The binder covers a stretch of its target made mostly of helix, where acidic side chains, histidines and a tryptophan lie exposed, with arginines and a tyrosine farther along. The target is a transposase IS200-like domain-containing protein from Pseudomonadota, a member of a family of DNA-cutting and rejoining enzymes. The binder is a nanobody, a single antibody domain that reaches its target largely through three loops, CDR1, CDR2 and CDR3. Every structure and every ranking here is computed; nobody has measured whether any of these proteins bind.

Target: MPRRPRVLLSEYPLHIVQRGINREPCFFAEEDYHCYLHWLEEAAQSCGCAIHAYVLMTNHVHLLLTPSESGTPARLMQSLGRRYVQYVNRF
Starting binder: EVKLVESGGGLVQPGGSLRLSCAASGSDSNFIVMGWYRQTPGKQRDLVADILRSGITLYGDSVKGRFTISRDNTKNTVYLQMNSLKPEDTAVYYCYGLSSRGTRYWGQGTQVTVSS

The predicted pose of the binder on its target:
Amino acid sequence: MPRRPRVLLSEYPLHIVQRGINREPCFFAEEDYHCYLHWLEEAAQSCGCAIHAYVLMTNHVHLLLTPSESGTPARLMQSLGRRYVQYVNRF
Amino acid sequence: EVKLVESGGGLVQPGGSLRLSCAASGSDSNFIVMGWYRQTPGKQRDLVADILRSGITLYGDSVKGRFTISRDNTKNTVYLQMNSLKPEDTAVYYCYGLSSRGTRYWGQGTQVTVSS
């Protein structure tokens, strides 16, 4: 089956904002940012999304990304969120 | 200087098992995450498994239930027990570590070949 373009959803940049749970900070120490970025890179590759820019703030995150034709940005955010929340809850 | 040294790769028949090891050393080798990626020719590296300093693990879908990652923080070593191996698992397996300073380090890779 030939590749189907998803012109309106795929190949179109998305700005995503994600906040910490219960008004708690998303990041508490320098290594938390590094872990987040590591899993962001892995999730973006596996879910077919190109990351253009990010801003990591204490209480929230901004991401600018473009999904490929087969990209699944919702799955990306679910996977990344699950891993990072598990990581934070161990501190 | 940081070093990651893999061992345990080789040739095995389908259904067989292998155990990979990766020992880390060097000044920036206090890793918050260690793990394994694999790569077949012409493809990007795929995440096989992560393990955090705390022991929390994450597995790629194709290996879940067959592979087990573990970690000995006192030896700075990560292990991958691979059971029920399939020809599709044939790849070069790379150890990696994410330091507390945000640098990701890679081993040289070890070949795993699953063939009858």

Residues are numbered sequentially along each chain, not by an antibody scheme.

In the starting model, CDR1 places I32 against the target's E31 and C35, and V33 against H38. CDR2 sets L52 on W39 and Y87, I56 on Q86 and R90, and L58 on R83, while R53 forms a salt bridge with E31. From CDR3, L98 rests on H34 and H38, Y96 meets H38, and R104 pairs with E41. Framework residues Q44, R45 and L47 add contacts with Q45 and E42. This binder is the first parent, the design against which a candidate is judged.

The first candidate carries L to Y at position 98, in CDR3. For this variant, the predicted binding affinity declines. In the parent, L98 packs against the target's H34 and H38; the model cannot settle where Y98 goes. A plausible reason is that the larger, more polar ring does not fit the space leucine fills. The parent stays.

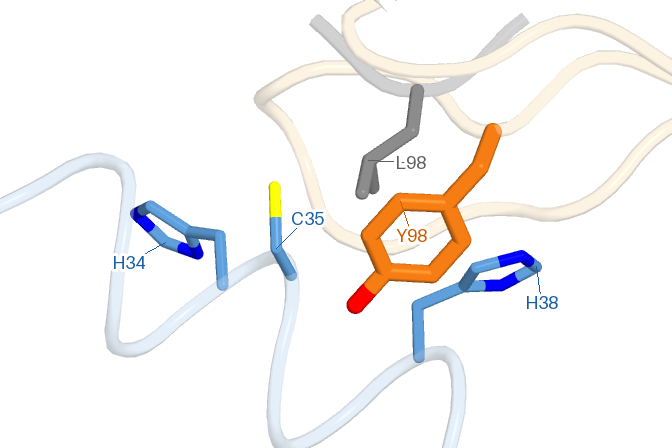
L to Y at binder position 98, with the old side chain in gray, the new one in orange and target residues H34, C35 and H38 in blue. In every panel, a dashed line is a polar contact in that particular model; the text follows the consensus of the predictions, so the two can differ.

The next candidate has I to L at position 32, in CDR1. Carrying this substitution, the complex appears about as stable as the parent in the model. L32 keeps the same neighbors on the target, E31 and C35, as expected for two greasy side chains of equal size. Elsewhere, contacts from L47 to E42 and from R53 to E31 drop out, and R104 trades its hydrogen bond to H38 for packing on E41. The parent is unchanged.

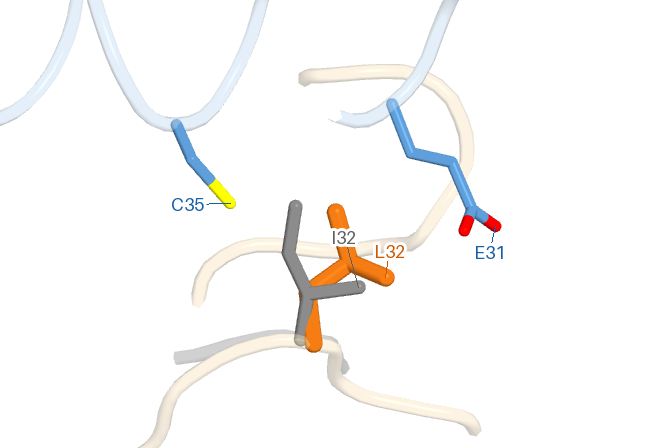
I to L at binder position 32, beside target residues E31 and C35.

Now S becomes A at position 100, in CDR3. After this substitution, the binder is predicted to show parity in affinity with the parent. S100 only grazes the target's E31 and H34, and A100 does the same. Removing a small hydroxyl that makes no firm contact probably costs little. The substitution is not carried forward.

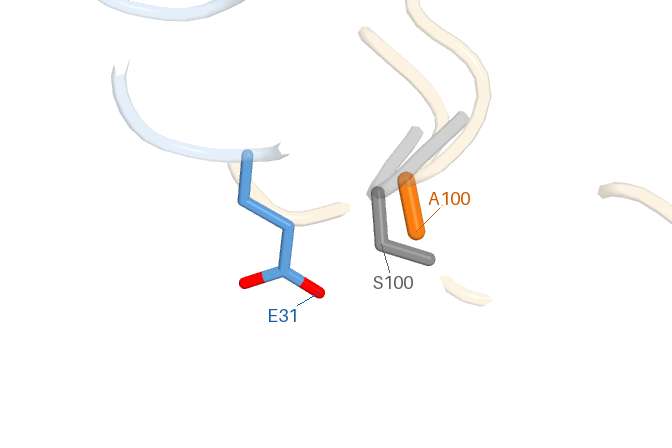
S to A at binder position 100, near target residue E31.

The following candidate shortens a CDR2 side chain, I to V at position 56. Introducing it is predicted to leave binding roughly intact. Yet I56 packs on the target's Q86 and R90, whereas V56 holds no steady contact, and V33's packing on H38 and R45's backbone hydrogen bond to Q45 also disappear. These losses would suggest a weaker complex, so the contacts do not explain the result. The parent remains.

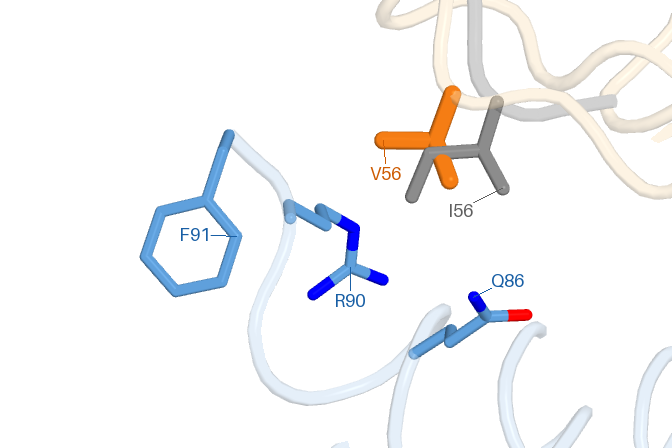
I to V at binder position 56, with target residues Q86, R90 and F91.

Two substitutions arrive together next: L to R at position 58 in CDR2, and G to L at position 102 in CDR3. Their likely joint effect is that binding gets weaker, by prediction. L58 packs on the target's R83, while G102 lightly touches H34; neither replacement settles into a reliable position. Placing R58 near R83 brings two positive charges together, which may contribute, but the pair cannot be separated here. Neither substitution is kept.

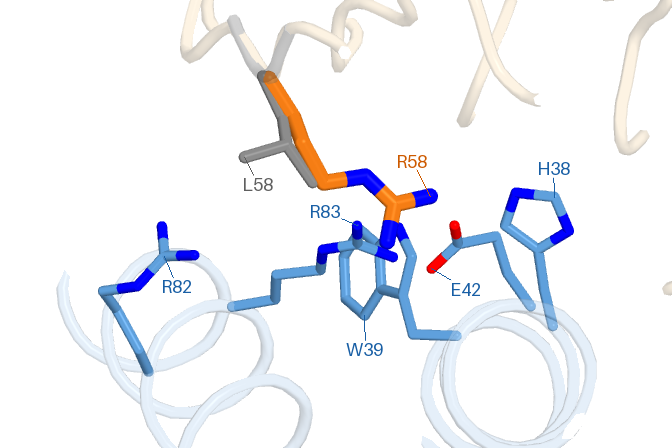
L to R at binder position 58, laid onto the earlier design's pose, near target residues H38, W39, E42, R82 and R83.

Another pair follows: I to S at position 56 in CDR2, and L to T at position 98 in CDR3. This candidate's engagement with the target likely fades, according to the model. The parent's I56 lies on Q86 and R90, and its L98 on H34 and H38; S56 and T98 both lack a dependable placement. Both changes swap a greasy side chain for a smaller, polar one, a likely handicap where packing matters. How much each contributes is unknown, and the parent stands.

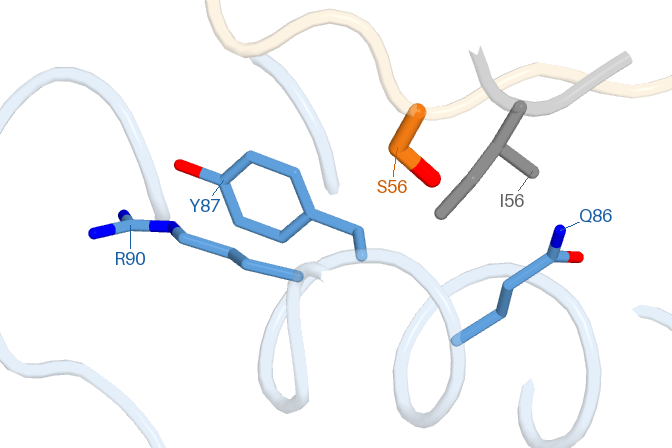
I to S at binder position 56, facing target residues Q86, Y87 and R90.

The next candidate combines L to Y at position 58 in CDR2 with S to R at position 100 in CDR3. For this variant, the predicted binding affinity improves. Y58 still packs on the target's R83, and R100 turns a glancing contact into a salt bridge with E31. D50 also changes partner, giving up a hydrogen bond to W39 for a salt bridge with R83. Opposite charges meeting at E31 offer a reasonable explanation, though the credit belongs to the pair. Both substitutions are carried forward in a new parent.

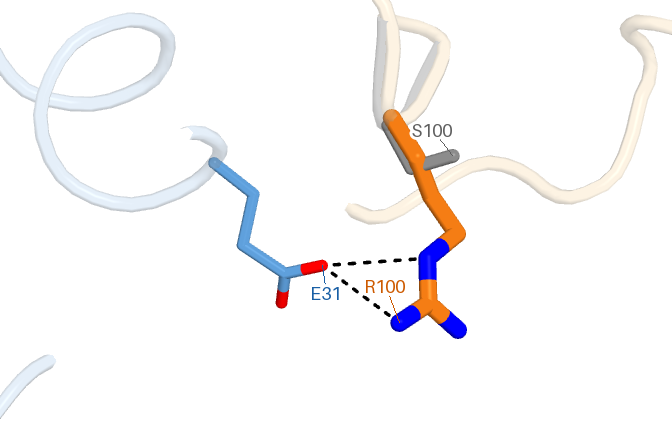
S to R at binder position 100, reaching toward target residue E31.

On that background, R becomes S at position 101, in CDR3. Carrying this substitution, the complex appears about as stable as the parent in the model. R101 only brushes the target's H34, and S101 does likewise. With so slight a contact, losing the long charged side chain probably matters little. The parent keeps R101.

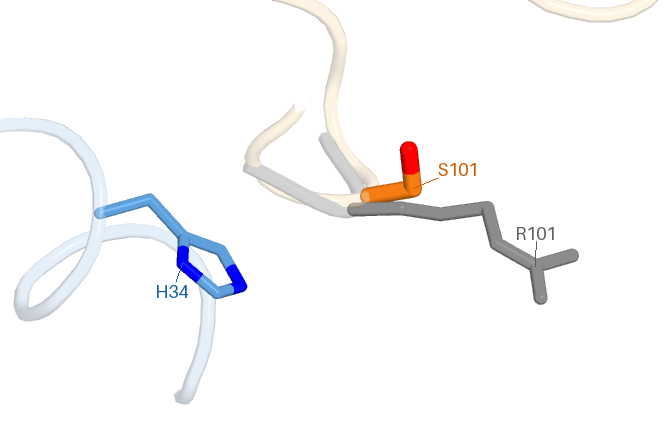
R to S at binder position 101, near target residue H34.

Position 104, also in CDR3, changes from R to E in the next candidate. After this substitution, the binder is predicted to show a large loss in affinity relative to the parent. R104 forms a salt bridge with the target's E41, while E104 finds no reliable position. The reversed charge would place negative beside negative, so repulsion is the likely reason. The substitution is dropped.

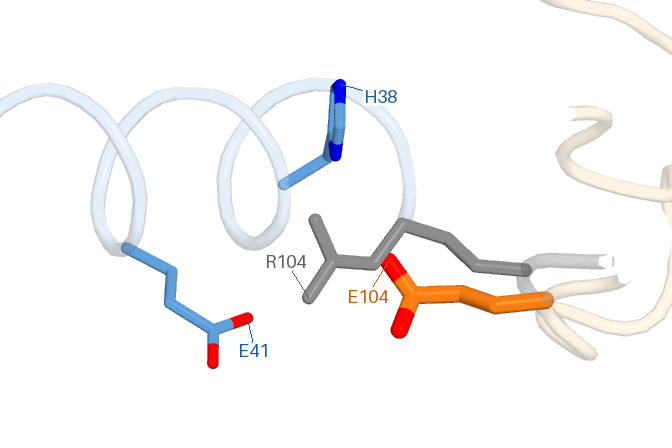
R to E at binder position 104, beside target residues H38 and E41.

Position 96, at the start of CDR3's contacts, then goes from Y to D. Introducing this substitution is predicted to raise binding to the target. On the face of it, the contact shrinks: Y96 packs on H38, whereas D96 scarcely reaches it. The listed contacts therefore do not account for the gain. D96 nevertheless joins Y58 and R100 in the new parent.

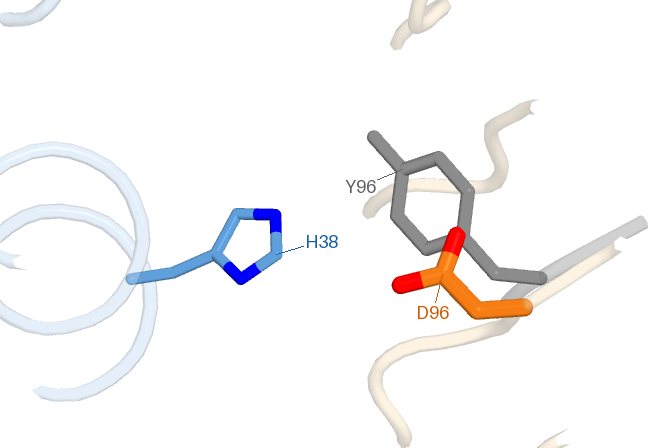
Y to D at binder position 96, near target residue H38.

I to L at position 32 in CDR1 now returns, this time on the improved background. Its likely effect is that binding gets stronger, again by prediction. Both I32 and L32 pack on the target's E31 and C35, so the contacts do not reveal why. The same substitution makes little predicted difference in the starting binder, which suggests that its value depends on the surrounding sequence. L32 enters the parent.

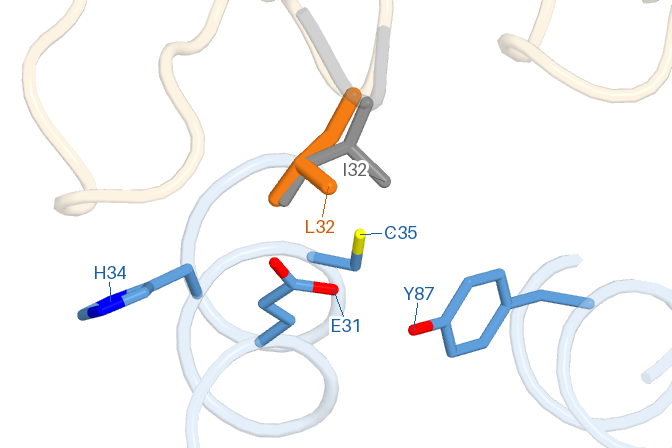
I to L at binder position 32 on the later background, with target residues E31, H34, C35 and Y87.

The next candidate places W at position 98, in CDR3, in place of L. This variant's engagement with the target likely fades badly in the model. L98 now packs on C35 as well as H34 and H38, and W98 cannot be positioned with confidence. Tryptophan is much larger than leucine, so crowding is a plausible cause. L98 stays in the parent.

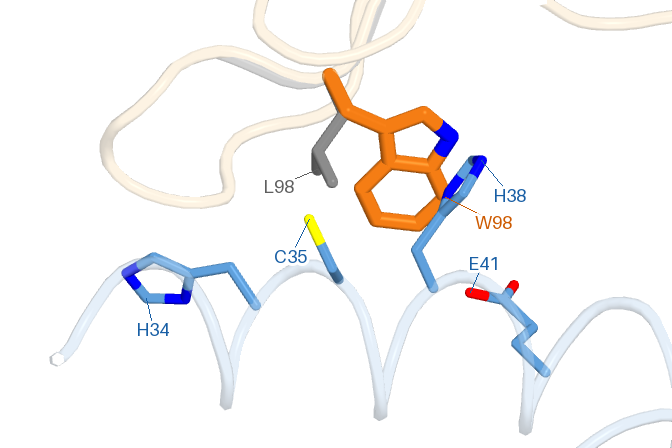
L to W at binder position 98, laid onto the earlier design's pose, near target residues H34, C35, H38 and E41.

In CDR2, L to I at position 52 comes next. For this variant, the predicted binding affinity improves. L52 packs on the target's W39 and Y87; I52 keeps both and adds R90, while V33 gains packing on W39. The side chain remains greasy and the same size, and its different branching may simply suit these neighbors better. I52 is carried forward.

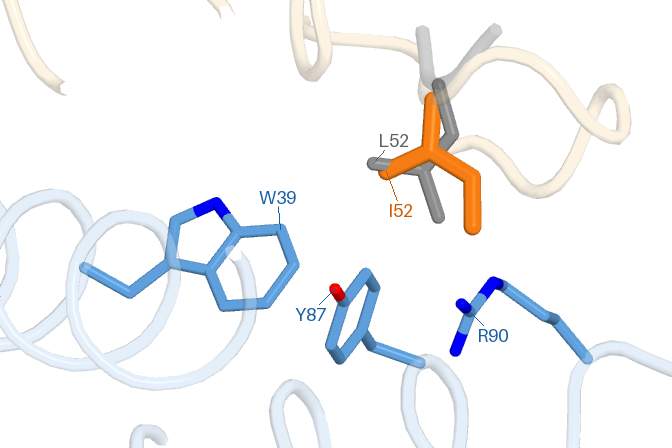
L to I at binder position 52, against target residues W39, Y87 and R90.

Position 98 is changed once more, from L to N. Carrying this substitution, the complex appears far less stable than the parent in the model. L98's packing on H34, C35 and H38 gives way to a side chain with no dependable placement. Asparagine is close to leucine in size but polar, so the loss of greasy character is the likelier problem. The parent is retained.

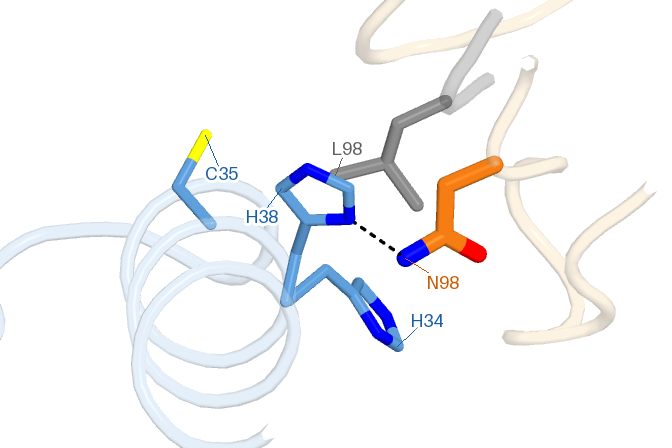
L to N at binder position 98, near target residues H34, C35 and H38.

Two CDR3 substitutions come together here: G to F at position 102 and R to S at position 104. After them, the binder is predicted to show a large loss in affinity relative to the parent. Local contacts look richer, since F102 packs on E30, E31 and H34, where G102 only touched H34, and S104 hydrogen-bonds to H38, where R104 packed. Other parts suffer: L32 loses C35, V33 loses H38, and framework contacts shift from Q45 toward S46. The bulky ring may push the binder out of its preferred placement, but the pair leaves each share unclear. Neither is kept.

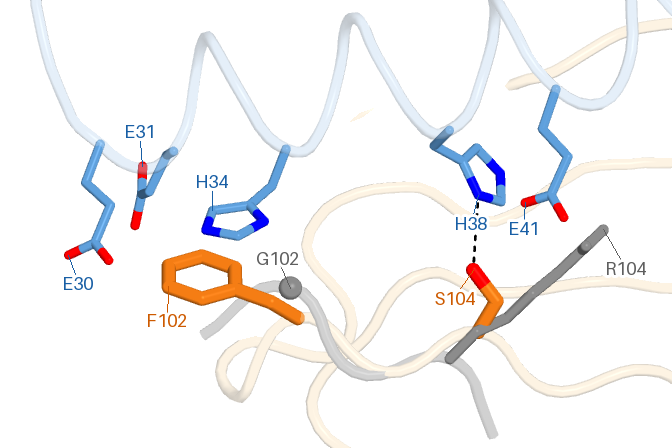
G to F at binder position 102 and R to S at position 104, with target residues E30, E31, H34, H38 and E41.

Finally, G becomes T at position 102 alone. Introducing this substitution is predicted to lower binding to the target sharply. T102 does gain packing on H34, but L98 loses its packing there, R100 no longer packs on E31, and R101 loses its backbone hydrogen bond to H34. The added side chain probably takes room that its neighbors need. The parent stands.

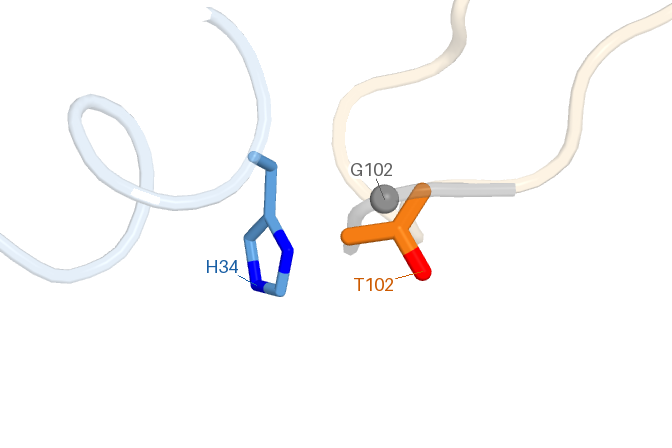
G to T at binder position 102, near target residue H34.

The overall best design is therefore the parent that carries L32, I52, Y58, D96 and R100, and it is predicted to bind far better than the starting binder. Its modelled interface deserves only moderate confidence.

Best design: EVKLVESGGGLVQPGGSLRLSCAASGSDSNFLVMGWYRQTPGKQRDLVADIIRSGITYYGDSVKGRFTISRDNTKNTVYLQMNSLKPEDTAVYYCDGLSRRGTRYWGQGTQVTVSS

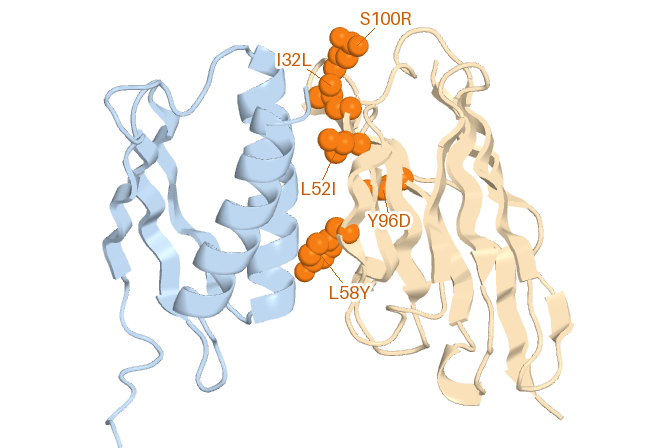
The whole final complex, with the target in pale blue, the binder in pale orange and the side chains that differ from the start as orange spheres.

What does this target want from a binder? The predictions favor a greasy core facing the helices. Position 98 is the most demanding: leucine sits among H34, C35 and H38, and tyrosine, tryptophan and asparagine each fare worse there. Leucine at 32, against E31 and C35, and isoleucine at 52, against W39, Y87 and R90, complete that core, although the advantage at 32 appears only on the later background. Position 56 seems more forgiving, since valine holds level with isoleucine; serine has been tried only alongside a change at 98.

Around the core, the predictions favor matching charge. Arginine at 100 can meet E31, and arginine at 104 suits the side near E41 and H38, where glutamate is strongly disfavored. At 58, tyrosine resting on R83 belongs to a successful pair, and arginine to an unsuccessful one, so both lessons are tentative. Aspartate at 96 is favored for reasons the contacts do not show.

Glycine at 102 is best left alone: threonine is strongly disfavored by itself, and the pairs containing leucine or phenylalanine also fall behind. That position carries the broadest lesson, that a new contact is worth little if it costs its neighbors theirs.